The binder covered a largely hydrophobic face of a cytoplasmic protein from Pseudonocardia, formed by β-strands and bordered by loops and a few charged side chains. A 66-residue minibinder, it reached this surface through its second and third helices and a strand and loop near its N-terminus. All structures and outcomes described here were computed rather than measured.

Target sequence: MSTDTASARASTDPVVTDPGLYSVVFENERVRVLEYRDVPGDRTCEHDHPDMVIIPLATFRRRLTVGGREVEVEQTQHQARWVDAQTHIGENIGDVPTHALFVELK

Starting binder sequence: QYEFFLGYRFESPEDFRRFFEELEREPGESPLRQMVRLLARALGIPFSEAIRLFEEIVEALFERRQ

Folding the sequences together gives this model.
Amino acid sequence: MSTDTASARASTDPVVTDPGLYSVVFENERVRVLEYRDVPGDRTCEHDHPDMVIIPLATFRRRLTVGGREVEVEQTQHQARWVDAQTHIGENIGDVPTHALFVELK
Amino acid sequence: QYEFFLGYRFESPEDFRRFFEELEREPGESPLRQMVRLLARALGIPFSEAIRLFEEIVEALFERRQ
Repeated sequence: MSTDTASARASTDPVVTDPGLYSVVFENERVRVLEYRDVPGDRTCEHDHPDMVIIPLATFRRRLTVGGREVEVEQTQHQARWVDAQTHIGENIGDVPTHALFVELK
Repeated sequence: QYEFFLGYRFESPEDFRRFFEELEREPGESPLRQMVRLLARALGIPFSEAIRLFEEIVEALFERRQ
């Protein structure tokens, strides 16, 4: 029961769903910081993000799928942005690797 | 190889410390300073505390690359 709940939450955590793409680089009582790296054509599993600040370390294009709807976004290197909590699938649709830090708020 | 992060080049851990000290003294708005300001607002903490948090993040990232 509690194990099932923990497993369900773990199965939607990006570091569990996509451990080859997301990794934890820093964590304290206020934030968990993930590093995300991929190459053109990579696509994630569906996963959950809490409220966060995204810090792009490259300029890249992605397709995000949220509840079956697709939106294409471009993130500009070093232009940090606030992002409300969401569940999505992400795909690198550009011609350069995606590289970003995700500062998750606890 | 050089480490370019946020448009800034870091060659050693001492560079990290000096760089963050300069952020507190530098007038004007760099991309790094804008980023720290966003973190401060997002977390509801003073700018100086956000600088220290960001320094920890950058240092952790650097340790993974060495």

Each trial mutated the parent sequence, the best design up to that point, and was compared with it.

Trial 1, F20L+Q34R+M35A, ranked higher than the starting design and became the parent sequence. In helix 2, R34 gained a hydrogen bond to the backbone of target A80. Methionine 35 had lain against target I55, H78 and A80; alanine only grazed that patch, while binder F4, L6 and P31 made new contacts there. Position 20 stayed off the interface. No single mutation could be credited.

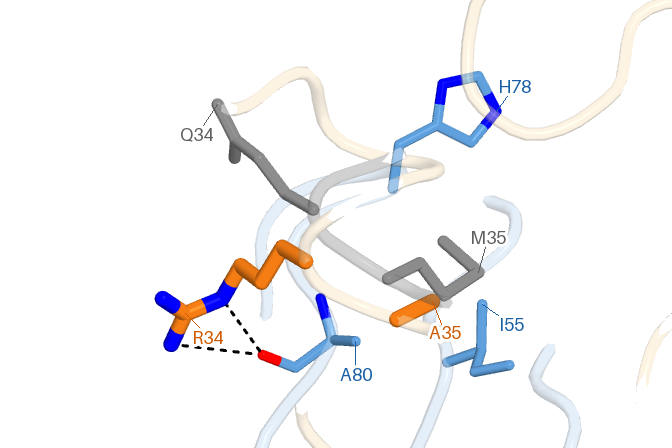
M35A and Q34R near target I55, H78 and A80, with old side chains gray, new ones orange and target residues blue. These views use one predicted model apiece and draw its polar contacts as dashes; the text goes by what most predictions agree on, which may be fewer bonds.

In trial 2, G7Q was disfavored by the calculation. The loop glycine's backbone hydrogen bond to target H78 disappeared, as did the contacts of binder L6 with target I55 and H78. Glycine may have allowed a loop shape less accessible to glutamine.

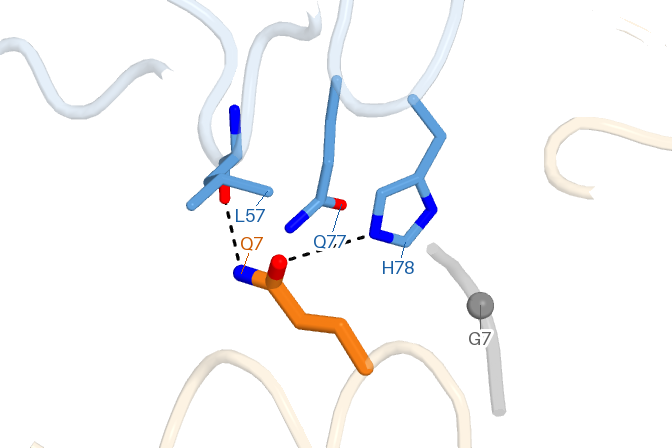
G7Q near target L57, Q77 and H78, with the old binder laid onto the new pose.

The R34K+E49Q+A60G variant of trial 3 ranked lower. Lysine lost the hydrogen bond to target A80, and neutral glutamine the salt bridge to target R30. In helix 3, glycine removed the methyl group that had rested on target V25 and F26. Any of these could have contributed.

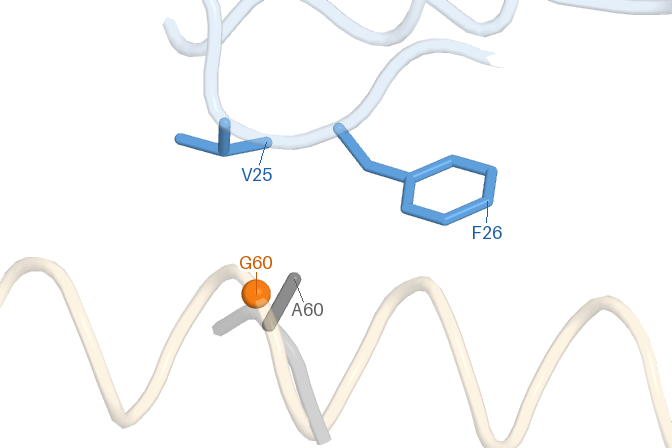
A60G beside target V25 and F26.

Trial 4, F4E+I57A+R65K, was expected to give a weaker binder. Glutamate gave up the phenylalanine's contact with target H78, and alanine 57 still reached target F26 but no longer V33. Lysine, like arginine, left a positive charge near target R37. Lost hydrophobic contact was a plausible cause.

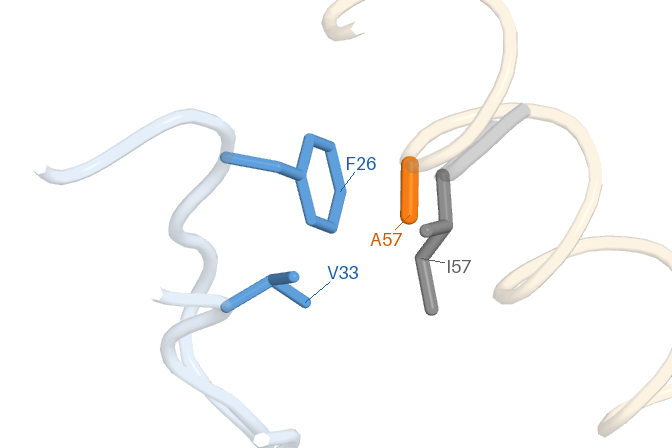
I57A beside target F26 and V33.

R34S, in trial 5, left the ranking essentially unchanged, and the parent sequence was kept. Serine made no lasting contact with the target, suggesting that arginine's hydrogen bond to target A80 was dispensable.

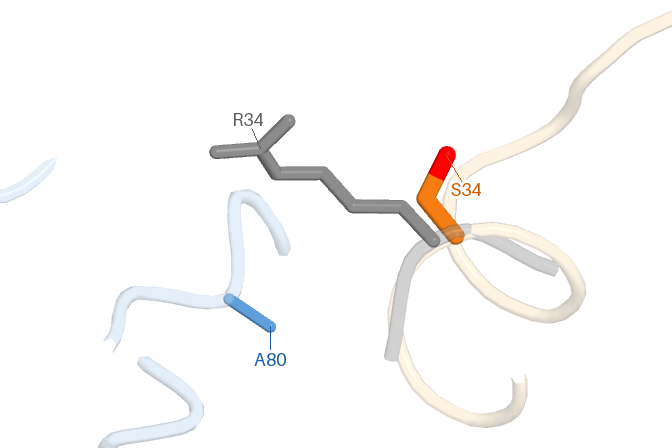
R34S near target A80.

The calculation favored Y2F in trial 6, and the mutation was carried forward. Neither aromatic residue at this N-terminal position made steady contact with the target, and binder F4 lost its contact with target H78. The contacts did not explain the gain.

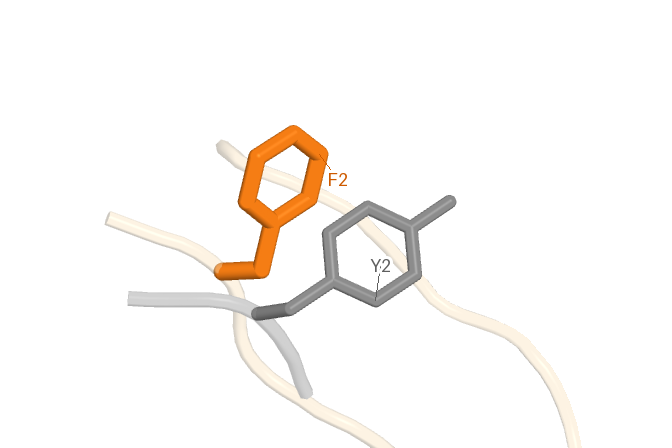
Y2F, with no target residue close enough to be drawn.

Trial 7, L53I+E56F+I57K, ranked far lower, and the binder could not be placed on the target with confidence. In the parent sequence these helix 3 residues had covered target F26, V31 and V33. Lysine would be costly to bury among such side chains, although its effect was not isolated.

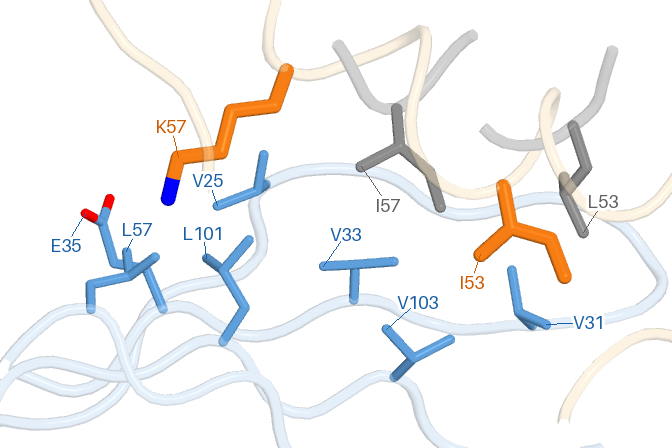
L53I and I57K near target V25, V31, V33, E35, L57, L101 and V103, with the variant laid onto the earlier design's pose.

In trial 8, R34Q was predicted to destabilize the complex. Glutamine kept the hydrogen bond to target A80, whereas serine had lost it without penalty, so that bond did not account for the results. Binder A42 lost contact with target L105, but it had done so with serine too.

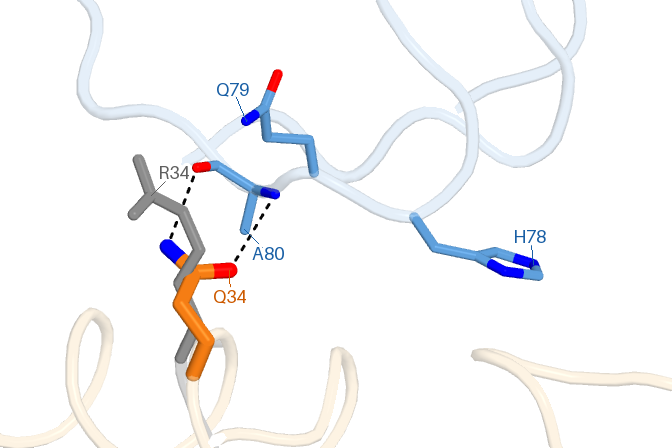
R34Q beside target H78, Q79 and A80.

A35I was disfavored in trial 9. Isoleucine pressed against target I55, which alanine had only brushed, but binder L6 lost that same partner and R34 lost its hydrogen bond. Although binder L39 gained contact with target V53 and V103, the added bulk seemed to shift how helix 2 and the neighboring loop sat.

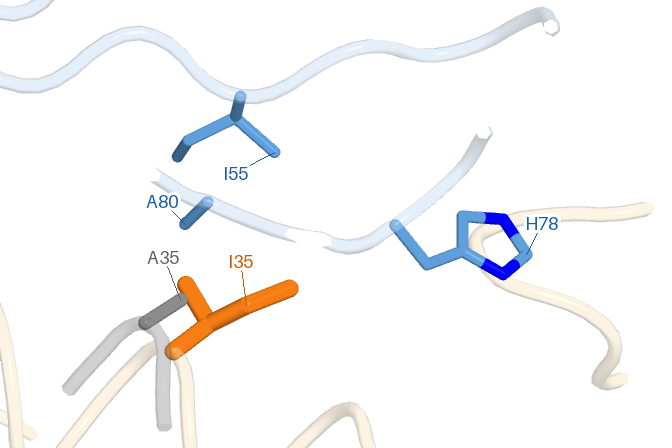
A35I beside target I55, H78 and A80.

Trial 10, A35S+L38Y+F54Y, was expected to produce a much weaker binder. Tyrosine 38 kept leucine's contacts with target V53, A80 and R81, and added a hydrogen bond to the backbone of target W82. Serine 35 made only glancing contact, and tyrosine 54, like phenylalanine, met target I55. Elsewhere, binder R34, A42 and I57 lost contacts. Extra bulk and hydroxyl groups may have fitted this hydrophobic surface poorly.

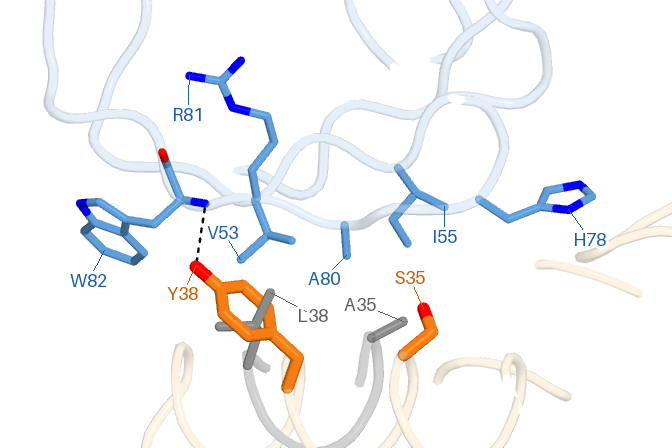
L38Y and A35S among target V53, I55, H78, A80, R81 and W82.

A42G, in trial 11, was predicted to stabilize the complex and joined the parent sequence. The helix 2 alanine had rested on target W82 and L105, which glycine scarcely reached. Binder L43 also lost contact with target V31, and binder L53 with target F26. Removing the methyl group may have eased a tight fit, but the contacts alone offered no explanation.

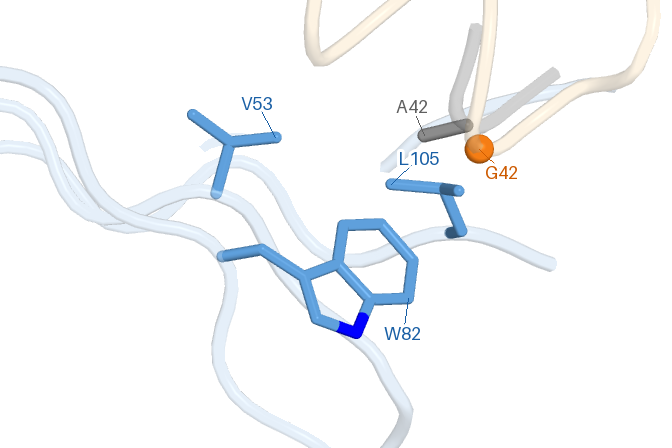
A42G near target V53, W82 and L105.

Trial 12, L6S, was strongly disfavored. The loop leucine had lain across target I55 and H78, whereas serine offered only a backbone hydrogen bond to H78. Neighboring binder F5 also lost target L57 and L101, suggesting that leucine anchored this whole segment.

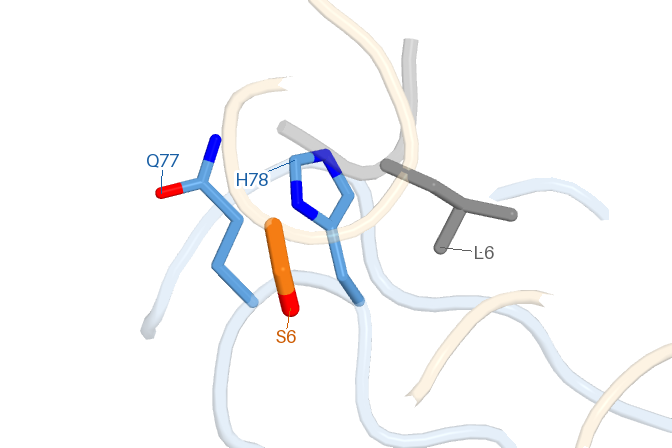
L6S near target Q77 and H78, with the old binder laid onto the new pose.

The calculation barely distinguished L61E, in trial 13, from the parent sequence, which was retained. Glutamate still touched target L101 but lost V25 and approached the like charge of target E35. Binder R65 lost both its salt bridge to target E35 and its unfavorable proximity to target R37, changes that may have offset each other.

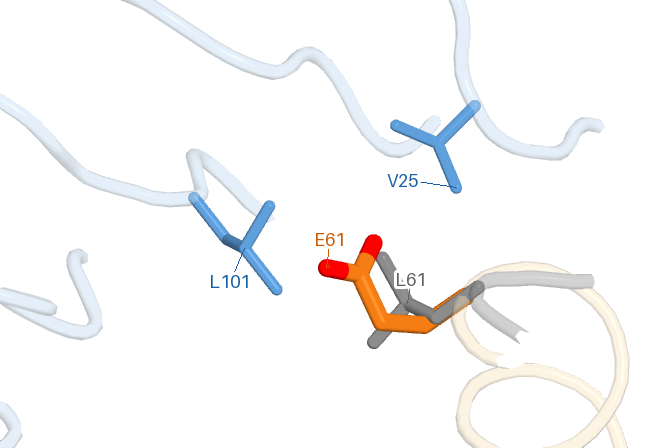
L61E beside target V25 and L101.

Trial 14, A35P+V36I+G42A, ranked far lower. Proline met target I55, position 36 remained off the interface, and the restored alanine touched target W82. Binder E49 lost its salt bridge, and binder F54 its contact with target I55. Proline lacks a backbone amide hydrogen and may have distorted helix 2, though the variant also reversed the favored A42G mutation.

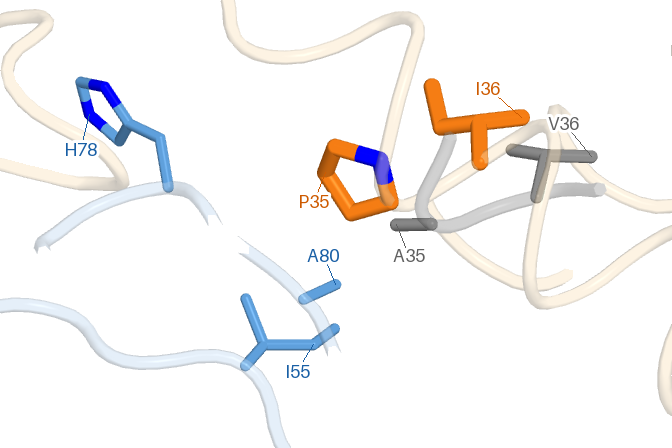
A35P and V36I near target I55, H78 and A80.

R64Y made little difference to predicted binding in trial 15 and was not adopted. Tyrosine preserved arginine's hydrogen bond to target S23 and its contact with target V25, but not the salt bridge to target E35. A positive charge thus appeared optional at this end of helix 3.

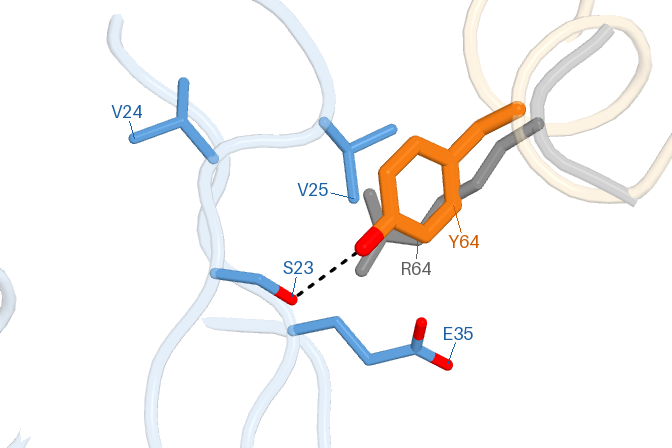
R64Y beside target S23, V24, V25 and E35.

In trial 16, L38A was expected to be a weaker binder. Leucine had spanned target V53, A80 and R81, while alanine reached only V53. The shorter side chain probably left this patch underfilled.

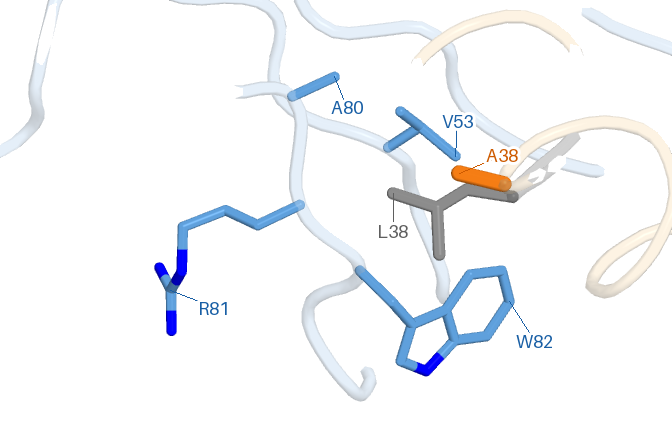
L38A beside target V53, A80, R81 and W82.

E49Y ranked lower in trial 17. Tyrosine formed no steady contact to replace glutamate's salt bridge with target R30. Together with the disfavored variant containing E49Q, this suggested that a negative charge was useful here.

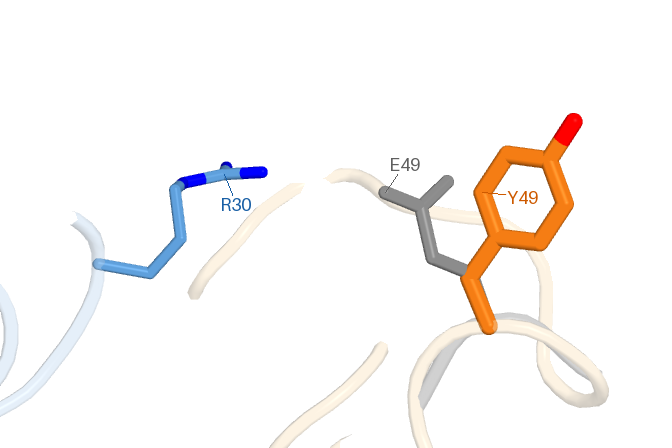
E49Y near target R30.

Trial 18, L6A+R34E+R65Q, was predicted to destabilize the complex greatly. Alanine contacted and hydrogen-bonded to target H78 but lost I55, and binder F5 shifted from target L101 toward I55 and H78. Glutamate 34 lost the hydrogen bond to target A80, and glutamine 65 the salt bridge to target E35. The outcome echoed L6S, although the other mutations may have shared the cost.

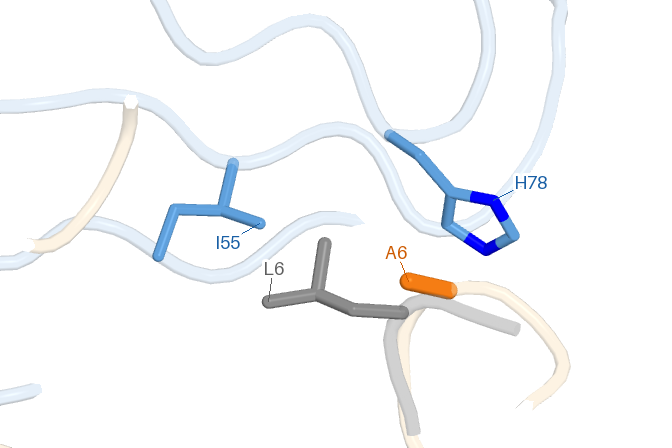
L6A beside target I55 and H78.

With L61V, trial 19 ranked about level with the parent sequence, which again stood. Valine only skimmed target V25 and L101, and binder R65 lost its interactions with target E35 and R37. As with glutamate, leucine's fuller contact seemed unnecessary.

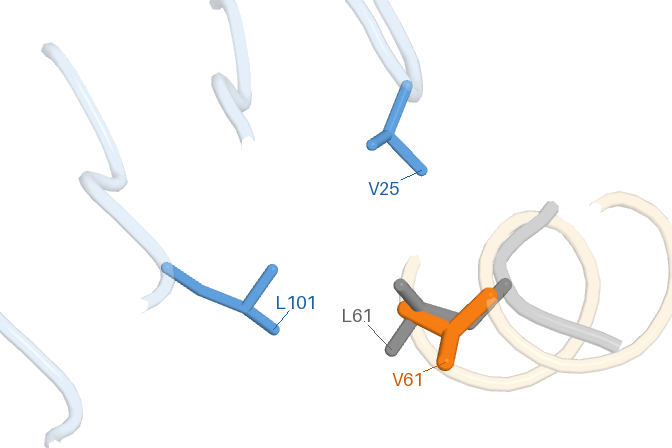
L61V beside target V25 and L101.

The best design was that of trial 11, carrying Y2F+F20L+Q34R+M35A+A42G. It ranked far higher than the starting design, and its interface was predicted with confidence.

Final binder sequence: QFEFFLGYRFESPEDFRRFLEELEREPGESPLRRAVRLLARGLGIPFSEAIRLFEEIVEALFERRQ

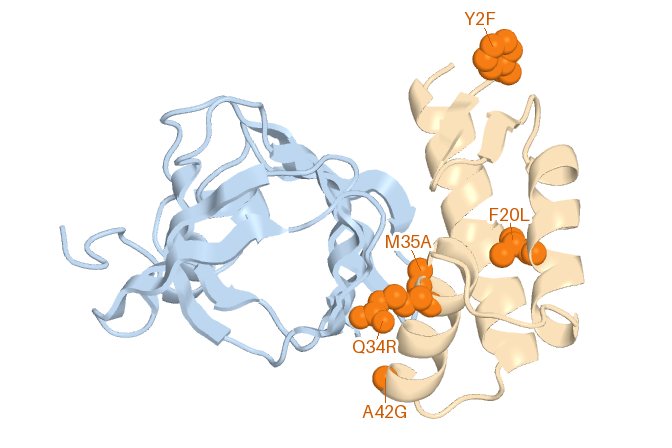
The final complex, with the target pale blue, the binder pale orange and side chains that differ from the start as orange spheres.

For this target, the predictions favored well-fitted hydrophobic contacts. The clearest were binder L6 over target I55 and H78, and binder L38 against target V53, A80 and R81; shortening either was disfavored. Binder F5 covered target L57 and L101, and binder F54 covered target I55. Binder L53, I57 and A60 lay along target V25, F26, V31 and V33, and their nonpolar side chains seemed worth keeping, though they were changed only in combinations. Of the salt bridges, the one from binder E49 to target R30 had the best support.

The calculation also preferred small residues at particular binder positions: glycine at 7 and 42, and alanine at 35. It favored phenylalanine at 2 and accepted arginine or serine at 34, for reasons the contacts left unclear, while positions 61 and 64 tolerated the substitutions tried. The predictions argued against bulk or proline at 35, charge at 57, and giving up a close hydrophobic fit for an extra hydrogen bond.